# Designing a minibinder against a Bragavirus protein

The target is the phage ABA sandwich domain-containing protein from Bragavirus.

Target sequence: MISAESVFELNKKVAKKLGLDVVCFRHNFEIRERGSWTIFNPCFNVSQAWDIMYKHNISINFEEGISPAAFKNLKHTAHNVFTFDLEASHENALIAAMLVFVGE

Starting binder sequence: QSNKEFIIDYIKNMPGEEKKEEIEGLIEMNKEELSIAELKEILSVAEQLYEEDPEKYPHLKDIIKLLKKVIKEKENQ

Predicted structure:
Amino acid sequence: MISAESVFELNKKVAKKLGLDVVCFRHNFEIRERGSWTIFNPCFNVSQAWDIMYKHNISINFEEGISPAAFKNLKHTAHNVFTFDLEASHENALIAAMLVFVGE
Amino acid sequence: QSNKEFIIDYIKNMPGEEKKEEIEGLIEMNKEELSIAELKEILSVAEQLYEEDPEKYPHLKDIIKLLKKVIKEKENQ
Repeated sequence: MISAESVFELNKKVAKKLGLDVVCFRHNFEIRERGSWTIFNPCFNVSQAWDIMYKHNISINFEEGISPAAFKNLKHTAHNVFTFDLEASHENALIAAMLVFVGE
Repeated sequence: QSNKEFIIDYIKNMPGEEKKEEIEGLIEMNKEELSIAELKEILSVAEQLYEEDPEKYPHLKDIIKLLKKVIKEKENQ
């Protein structure tokens, strides 16, 4: 189950790690970037999540029958050998990616 | 409910220093849409609450300063 409050708390950690100048509105679980007042929600905003993933070398693996998994610094080192620094799984792939991002 | 009314309700029903940043953000986010008259109404409410009970509403000191700054800036446009 994905709660609005848990998403708000994760998005807040993401904003903090990125050093964004944000205001966190707890009454409606929104985070907004000061100035533009654009909603910051990488757990559900694909464009925002993509930018973070691309810049921080985070990949997502989709396999039938299992929850999506995200990996920090996934590397192919030999035949069928992969390494990574961090892993997280979640039914929402973007949440998995953000969990990996803040886990650093 | 208008942005003015929402901000007034938020100030009245959310005492405590932890709400200061949110109230400031609401004022800043809405300052272009709020008229000088509406901002003065919000200021009047904040001043009244702070005067009546500054220990319940300590955060309103800075909010009052922000409102006066925003009003002055709009009057000079």

All structures and binding effects described here are computed rather than measured.

## Mutant 1

Q: In the starting binder, Phe6 rests against target His27, while Glu22 touches target Phe25 and hydrogen-bonds to the backbone of target Arg26. What do Phe6Tyr and Glu22Asn do?

A: Predicted affinity is far lower, so the starting design stays. No reliable binding arrangement emerges. Asparagine may be too short to keep the hydrogen bond, though the added hydroxyl at position 6 could also matter.

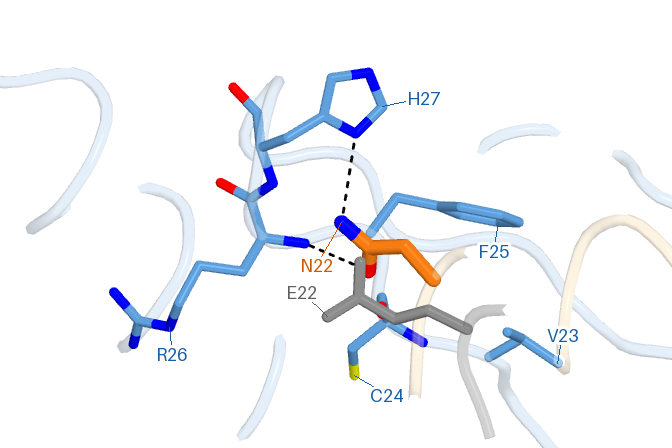
Glu22Asn is shown near target Phe25, Arg26 and His27, with the old side chain gray, the new one orange and target residues blue. Here and below, any dashes link polar atoms that lie close in one sampled model; the text follows the consensus of the predictions, so the two can differ.

## Mutant 2

Q: Binder Met14, in a loop, and Lys19 and Glu33, in helix 2, make no consistent target contact. How do Met14Phe, Lys19Tyr and Glu33Gly fare?

A: The mutant ranks higher and becomes the best design so far. Of the new residues, only Tyr19 touches the target, at Arg26. That arginine also gains a salt bridge with binder Glu22 and a backbone hydrogen bond with binder Glu18. An aromatic ring plausibly suits a neighbouring arginine better than a positive lysine does, but its contribution is not isolated.

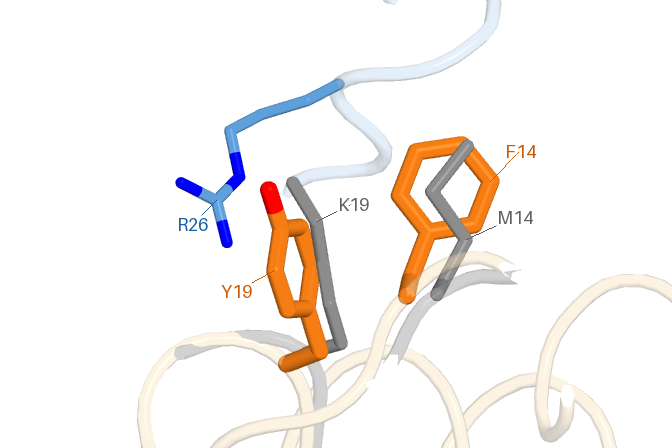
Lys19Tyr and Met14Phe are shown with target Arg26.

## Mutant 3

Q: On binder helix 2, Glu21 grazes target Val23, and Glu28 forms a salt bridge with target Arg34 while leaning on target Trp37. What follows from Glu21Arg and Glu28Tyr?

A: A large predicted loss follows, and neither mutation is kept. The binder cannot be placed with confidence. Removing two negative charges and adding a positive one probably suits the area around target Arg34 poorly.

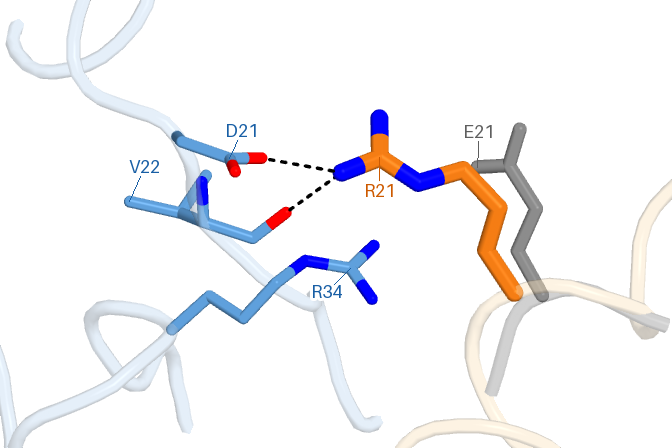
Glu21Arg appears with target Asp21, Val22 and Arg34.

## Mutant 4

Q: Binder Tyr10, in helix 1, contacts target His27, and binder Gly25, in helix 2, lightly brushes target Val23, Phe25 and Trp37. What about Tyr10Asp with Gly25Asn?

A: This is expected to be a much weaker binder and is dropped. Its placement is uncertain. Asparagine may be too large or polar for the hydrophobic patch facing position 25, while aspartate gives up an aromatic contact.

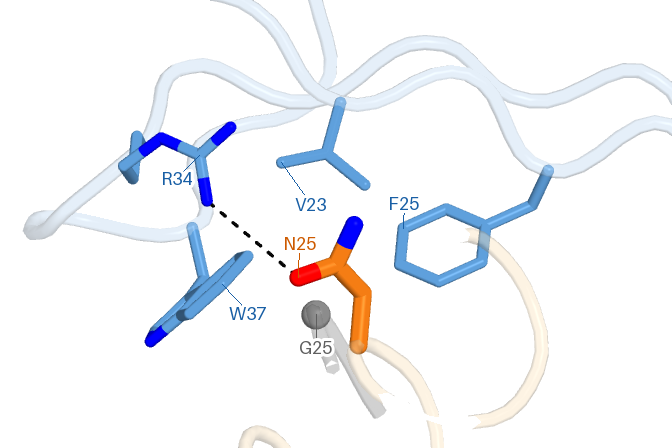
Gly25Asn is drawn with target Val23, Phe25, Arg34 and Trp37.

## Mutant 5

Q: Binder Phe6 meets target His27, and binder Glu28 meets target Arg34 and Trp37. What happens with Phe6Trp and Glu28Phe?

A: The mutant ranks lower and is set aside. Trp6 and Phe28 still touch target His27 and Trp37 respectively, and binder Phe14 now reaches that histidine too. The salt bridge to target Arg34 is gone, however, and aromatic packing may not make up for it.

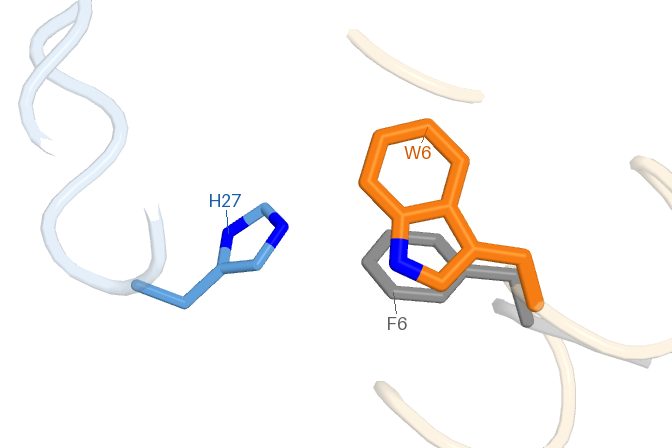
Phe6Trp is shown beside target His27.

## Mutant 6

Q: Binder Tyr19 lies against target Arg26, which binder Glu22 holds through a salt bridge and a hydrogen bond to its backbone. What is the effect of Tyr19Gln and Glu22Tyr?

A: Predicted affinity falls sharply, and both mutations are discarded. No dependable complex is modelled. The likely cost is disturbing two partners of target Arg26 at once, removing the ring from one position and the negative charge from the other.

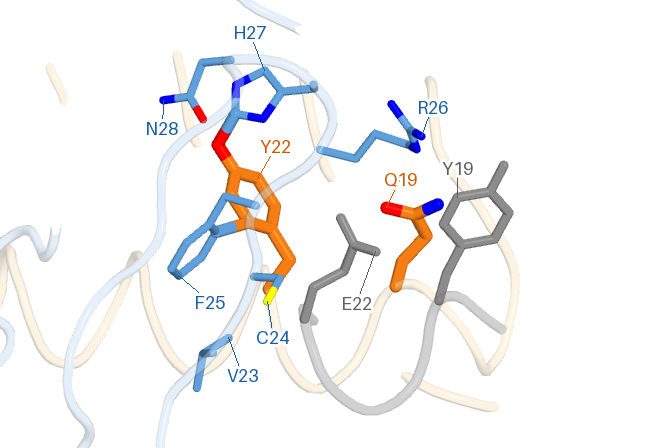
Glu22Tyr and Tyr19Gln appear near target Phe25, Arg26 and His27.

## Mutant 7

Q: Binder Phe6 touches target His27, while binder Gly25 skims target Val23, Phe25 and Trp37. How do Phe6Tyr and Gly25Leu compare?

A: They rank far below the best design so far, which stays. The binding geometry is unresolved. Leucine matches the patch's hydrophobic character but may need more room than the helix leaves. An effect of Tyr6 cannot be excluded.

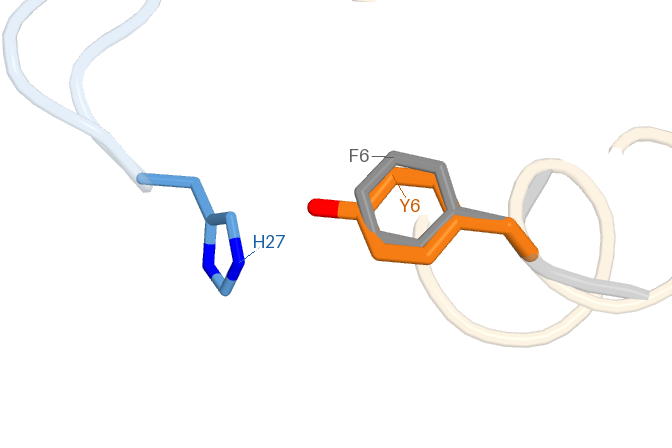
Phe6Tyr is overlaid on the earlier design's pose beside target His27.

## Mutant 8

Q: Binder Phe6 contacts target His27. Binder Glu18 and Glu22 both hydrogen-bond with target Arg26, and Glu22 adds a salt bridge. What do Phe6Leu, Glu18Arg and Glu22Asn bring?

A: They bring a large predicted loss and are not kept. There is no trustworthy pose to inspect, but removing two acids and adding an arginine near target Arg26 could turn attraction into repulsion.

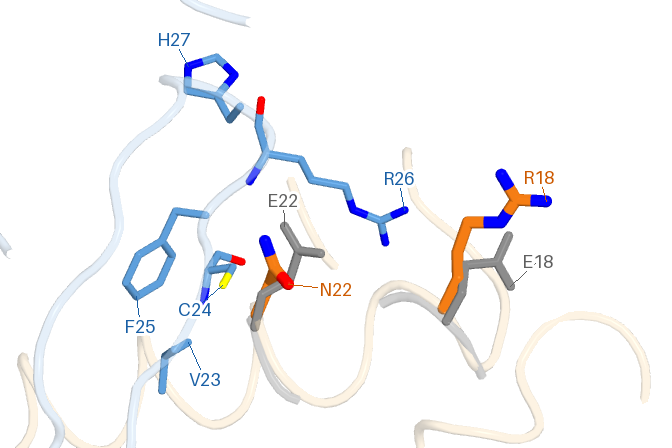
Glu22Asn and Glu18Arg are overlaid on the earlier pose near target Phe25, Arg26 and His27.

## Mutant 9

Q: Binder Tyr10 rests on target His27, and binder Glu18 makes a backbone hydrogen bond with target Arg26. Where do Tyr10Leu and Glu18His rank?

A: They rank far lower and are left behind. The binder finds no convincing position, and the earlier contacts do not readily explain why: leucine can still pack, and a backbone bond need not depend on the side chain.

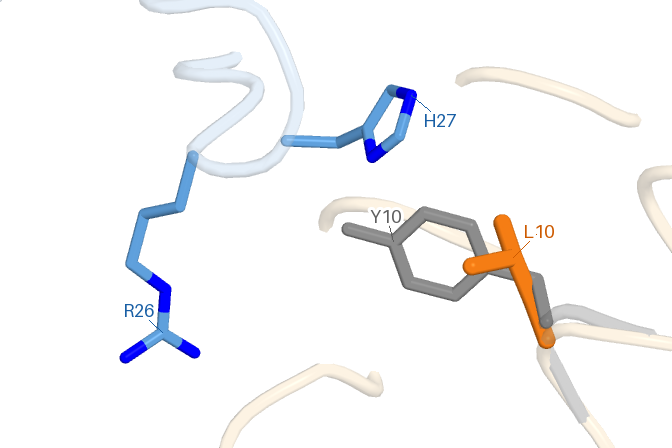
Tyr10Leu is superimposed on the earlier pose with target Arg26 and His27.

## Mutant 10

Q: In binder helix 2, Glu28 pairs with target Arg34, Met29 lies against target Arg32, and both touch target Trp37. What comes of Glu28Gln and Met29Trp?

A: A much weaker binder is expected, so neither carries forward. The modelled complex is unreliable. Glutamine cannot form the salt bridge, and a rigid tryptophan may not fit where flexible methionine does.

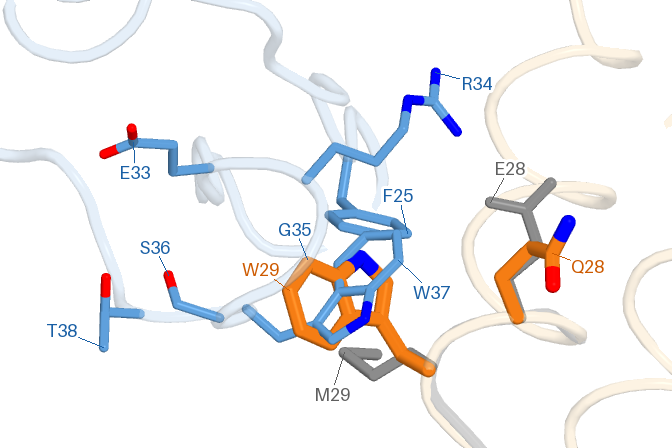
Met29Trp and Glu28Gln are overlaid on the earlier pose near target Phe25, Arg34 and Trp37.

## Mutant 11

Q: Binder Tyr10 contacts target His27, and binder Gly25 only grazes target Val23, Phe25 and Trp37. What happens with Tyr10Val and Gly25Ala?

A: The predicted gain is large, making this the best design so far. Ala25 nestles against all three hydrophobic residues, and Val10 still touches target His27. That histidine gains packing from binder Phe14 and Tyr19, plus a hydrogen bond to its backbone from binder Glu22. Target Arg26 loses its hydrogen bond with binder Glu18 and its salt bridge with binder Glu22, and binder Glu28 eases off target Trp37.

Alanine favors helices, and its methyl group probably fills a gap too small for asparagine or leucine. The smaller Val10 may also let its neighbours close in, so neither mutation gets sole credit.

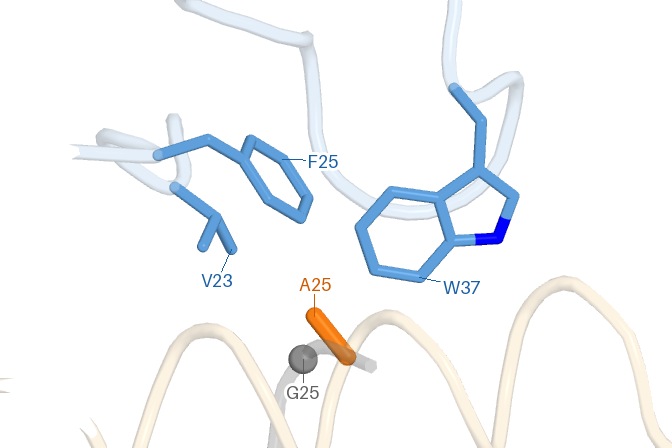
Gly25Ala is shown with target Val23, Phe25 and Trp37.

## Mutant 12

Q: Binder Glu22 now touches target Phe25 and Arg26, and hydrogen-bonds to the target backbone at Arg26 and His27 and to that histidine's side chain. Binder Ala25 sits against the hydrophobic patch. What do Glu22Gln and Ala25Gly do?

A: Predicted affinity is much lower, so Glu22 and Ala25 stay. No clear binding mode emerges. Glycine removes the methyl contact, and neutral glutamine probably accepts these hydrogen bonds less well than a carboxylate.

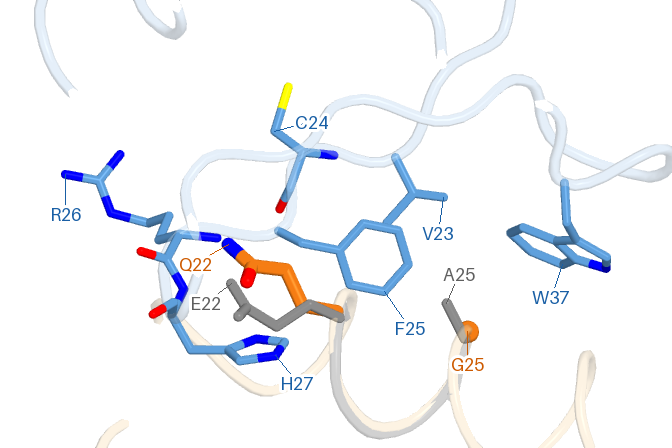
Glu22Gln and Ala25Gly are overlaid on the earlier pose with target Val23, Phe25, Arg26, His27 and Trp37.

## Mutant 13

Q: Binder Phe6 leans on target His27, and binder Glu22 bonds to the target loop at Arg26 and His27. What if Glu22Gln is paired with Phe6Ile?

A: This pair ranks far lower and is rejected. Placement is uncertain even with binder Ala25 present, which adds to the case for glutamate at position 22, although Ile6 may share the blame.

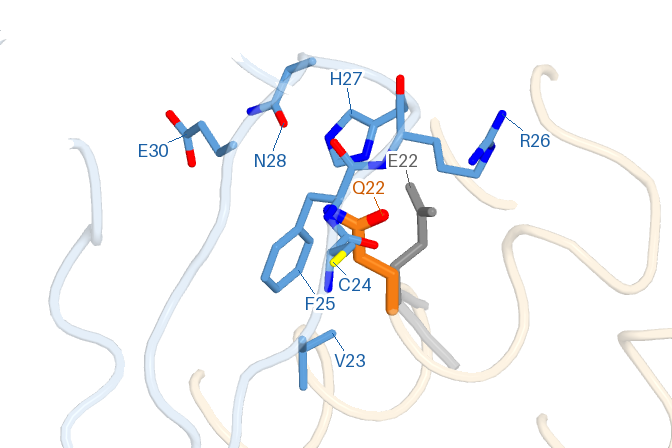
Glu22Gln is superimposed on the earlier pose near target Phe25, Arg26 and His27.

## Mutant 14

Q: Binder Phe6 touches target His27, whereas binder Glu51, in helix 3, has no lasting target contact. How do Phe6Met and Glu51Lys fare?

A: The mutant is expected to be a stronger binder and becomes the best design so far. Neither new residue consistently touches the target, though binder Met29 regains contact with target Arg32. The ring at position 6 appears dispensable here, but the contacts do not clearly explain the gain.

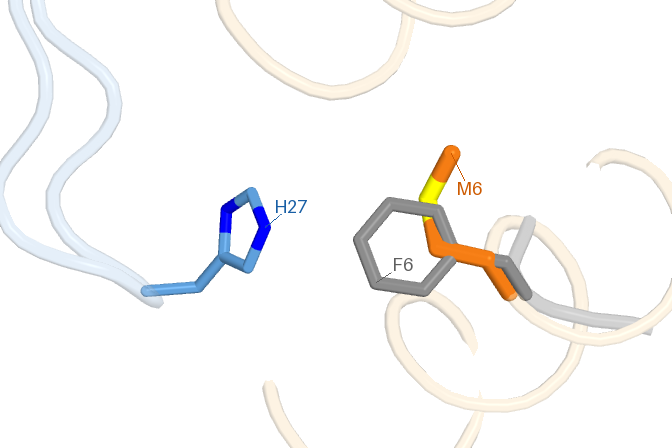
Phe6Met is drawn with target His27.

## Mutant 15

Q: Binder Glu21 now forms a salt bridge with target Arg34, and binder Glu22 bonds to the backbone of target Arg26 and His27. What follows from Glu21Leu and Glu22Arg?

A: The predicted loss is large, and both glutamates are retained. No credible pose is found. Leucine cannot pair with a charge, and arginine donates hydrogen bonds where glutamate accepts them, so both polar anchors are probably lost.

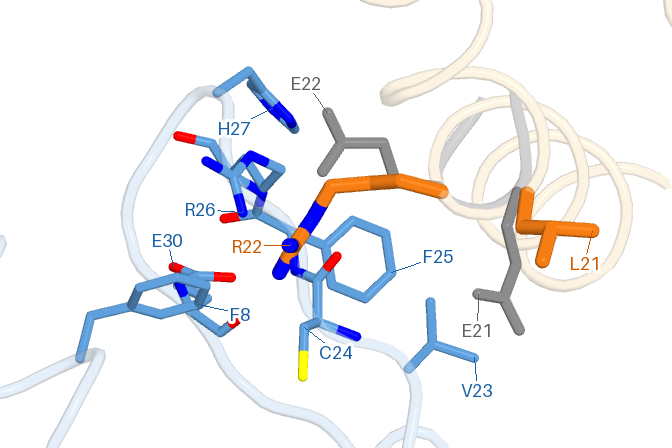
Glu22Arg and Glu21Leu are overlaid on the earlier pose near target Val23, Phe25, Arg26 and His27.

## Mutant 16

Q: Binder Glu22 and Leu26, a helical turn apart, both contact target Phe25, and Glu22 also bonds to the adjoining target loop. What about Glu22Gly with Leu26Met?

A: Predicted affinity drops steeply, and the mutant is discarded. Its position on the target is unclear. Methionine is a fairly conservative replacement, so losing the whole glutamate side chain seems the likelier cause.

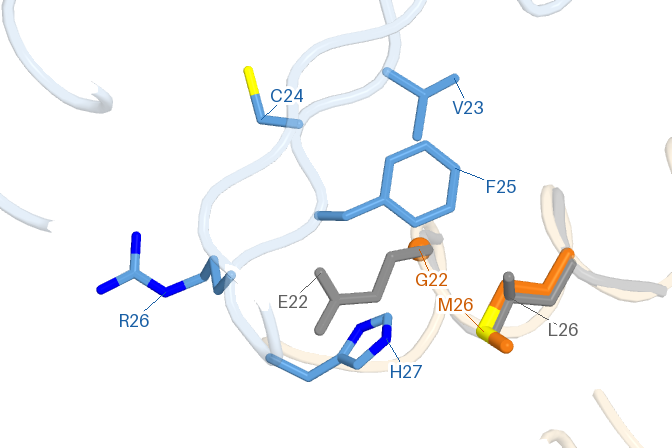
Glu22Gly and Leu26Met are superimposed on the earlier pose with target Phe25, Arg26 and His27.

## Mutant 17

Q: Binder Val10 touches target His27, binder Tyr19 touches target Arg26 and His27, and binder Asn30 has no regular target partner. What do Val10Lys, Tyr19Asn and Asn30Met change?

A: The mutant ranks far lower and is not kept. The binder shifts, with Lys10 meeting target Phe25 and forming a salt bridge with target Glu30, while Asn19 and Met30 make no stable contact. Binder Met6 reaches target Arg32, and binder Glu32 hydrogen-bonds to target Trp37.

These additions apparently cannot offset the losses: binder Glu21 gives up its salt bridge to target Arg34, and binder Glu22 loses its packing against target Arg26 and its bond to the target His27 backbone.

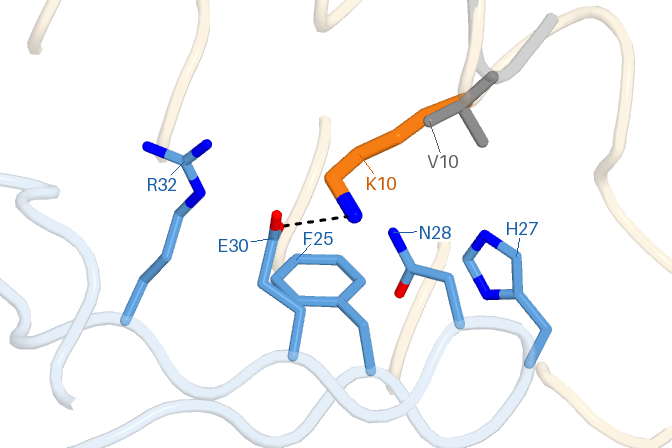
Val10Lys is shown near target Phe25, His27 and Glu30, with the old binder laid onto the new pose.

## Mutant 18

Q: Binder Glu21 pairs with target Arg34, while binder Glu18 and Glu28 brush target Arg26 and Trp37 respectively. What is the effect of Glu18Tyr, Glu21Gln and Glu28Gln?

A: The result is a large predicted loss, and none is adopted. The binder docks differently, with Tyr18 against target Asn28, Gln21 against target His27 and Gln28 making no steady contact. Removing three negative charges may weaken the attraction that orients helix 2 on this arginine-rich surface.

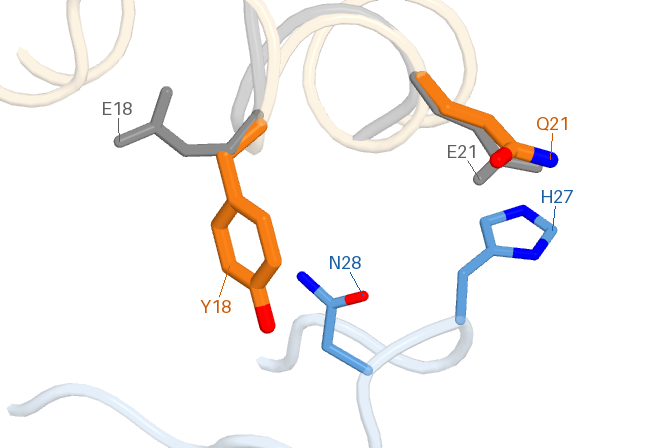
Glu21Gln and Glu18Tyr are shown with target His27 and Asn28, with the old binder laid onto the new pose.

## The best design overall

Mutant 14 is the best overall, with a confidently modelled interface and far higher predicted affinity than the start. It carries Phe6Met, Tyr10Val, Met14Phe, Lys19Tyr, Gly25Ala, Glu33Gly and Glu51Lys.

Final sequence: QSNKEMIIDVIKNFPGEEYKEEIEALIEMNKEGLSIAELKEILSVAEQLYKEDPEKYPHLKDIIKLLKKVIKEKENQ

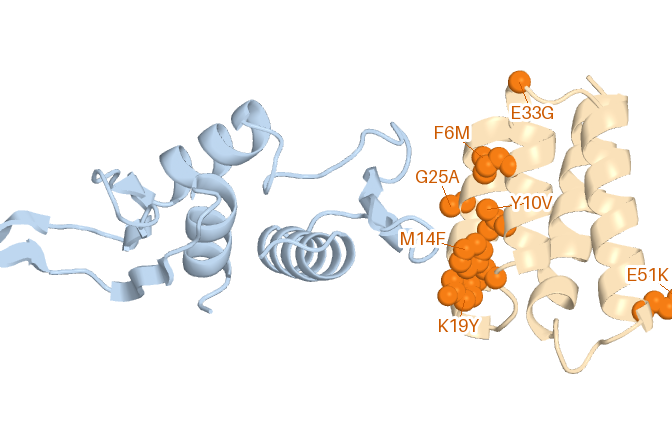
The final complex shows the target in pale blue and the binder in pale orange, with side chains that differ from the start as orange spheres.

## What this target wants from a binder

The predictions favor an interface carried by binder helix 2. At position 22 they favor glutamate, which hydrogen-bonds to the backbone of target Arg26 and His27. Every mutant replacing it ranks far lower, though each also carries another mutation. Binder position 25 appears to suit a small alanine against target Val23, Phe25 and Trp37. Binder Leu26 extends this hydrophobic contact over target Phe25, and flexible binder Met29 covers target Arg32 and Trp37.

Around this core, the favored design pairs an acid at binder position 21 with target Arg34. It surrounds target His27 with a compact valine at position 10 and aromatic rings at 14 and 19, the last also touching target Arg26.

Since mutations come in groups, rules for single positions remain inferences. Taken together, the predictions favor keeping the acids at binder positions 21, 22 and 28, and avoiding charge at 10, side chains larger than alanine at 25, a bulky ring at 29, and new arginines on the face of helix 2 that meets the target.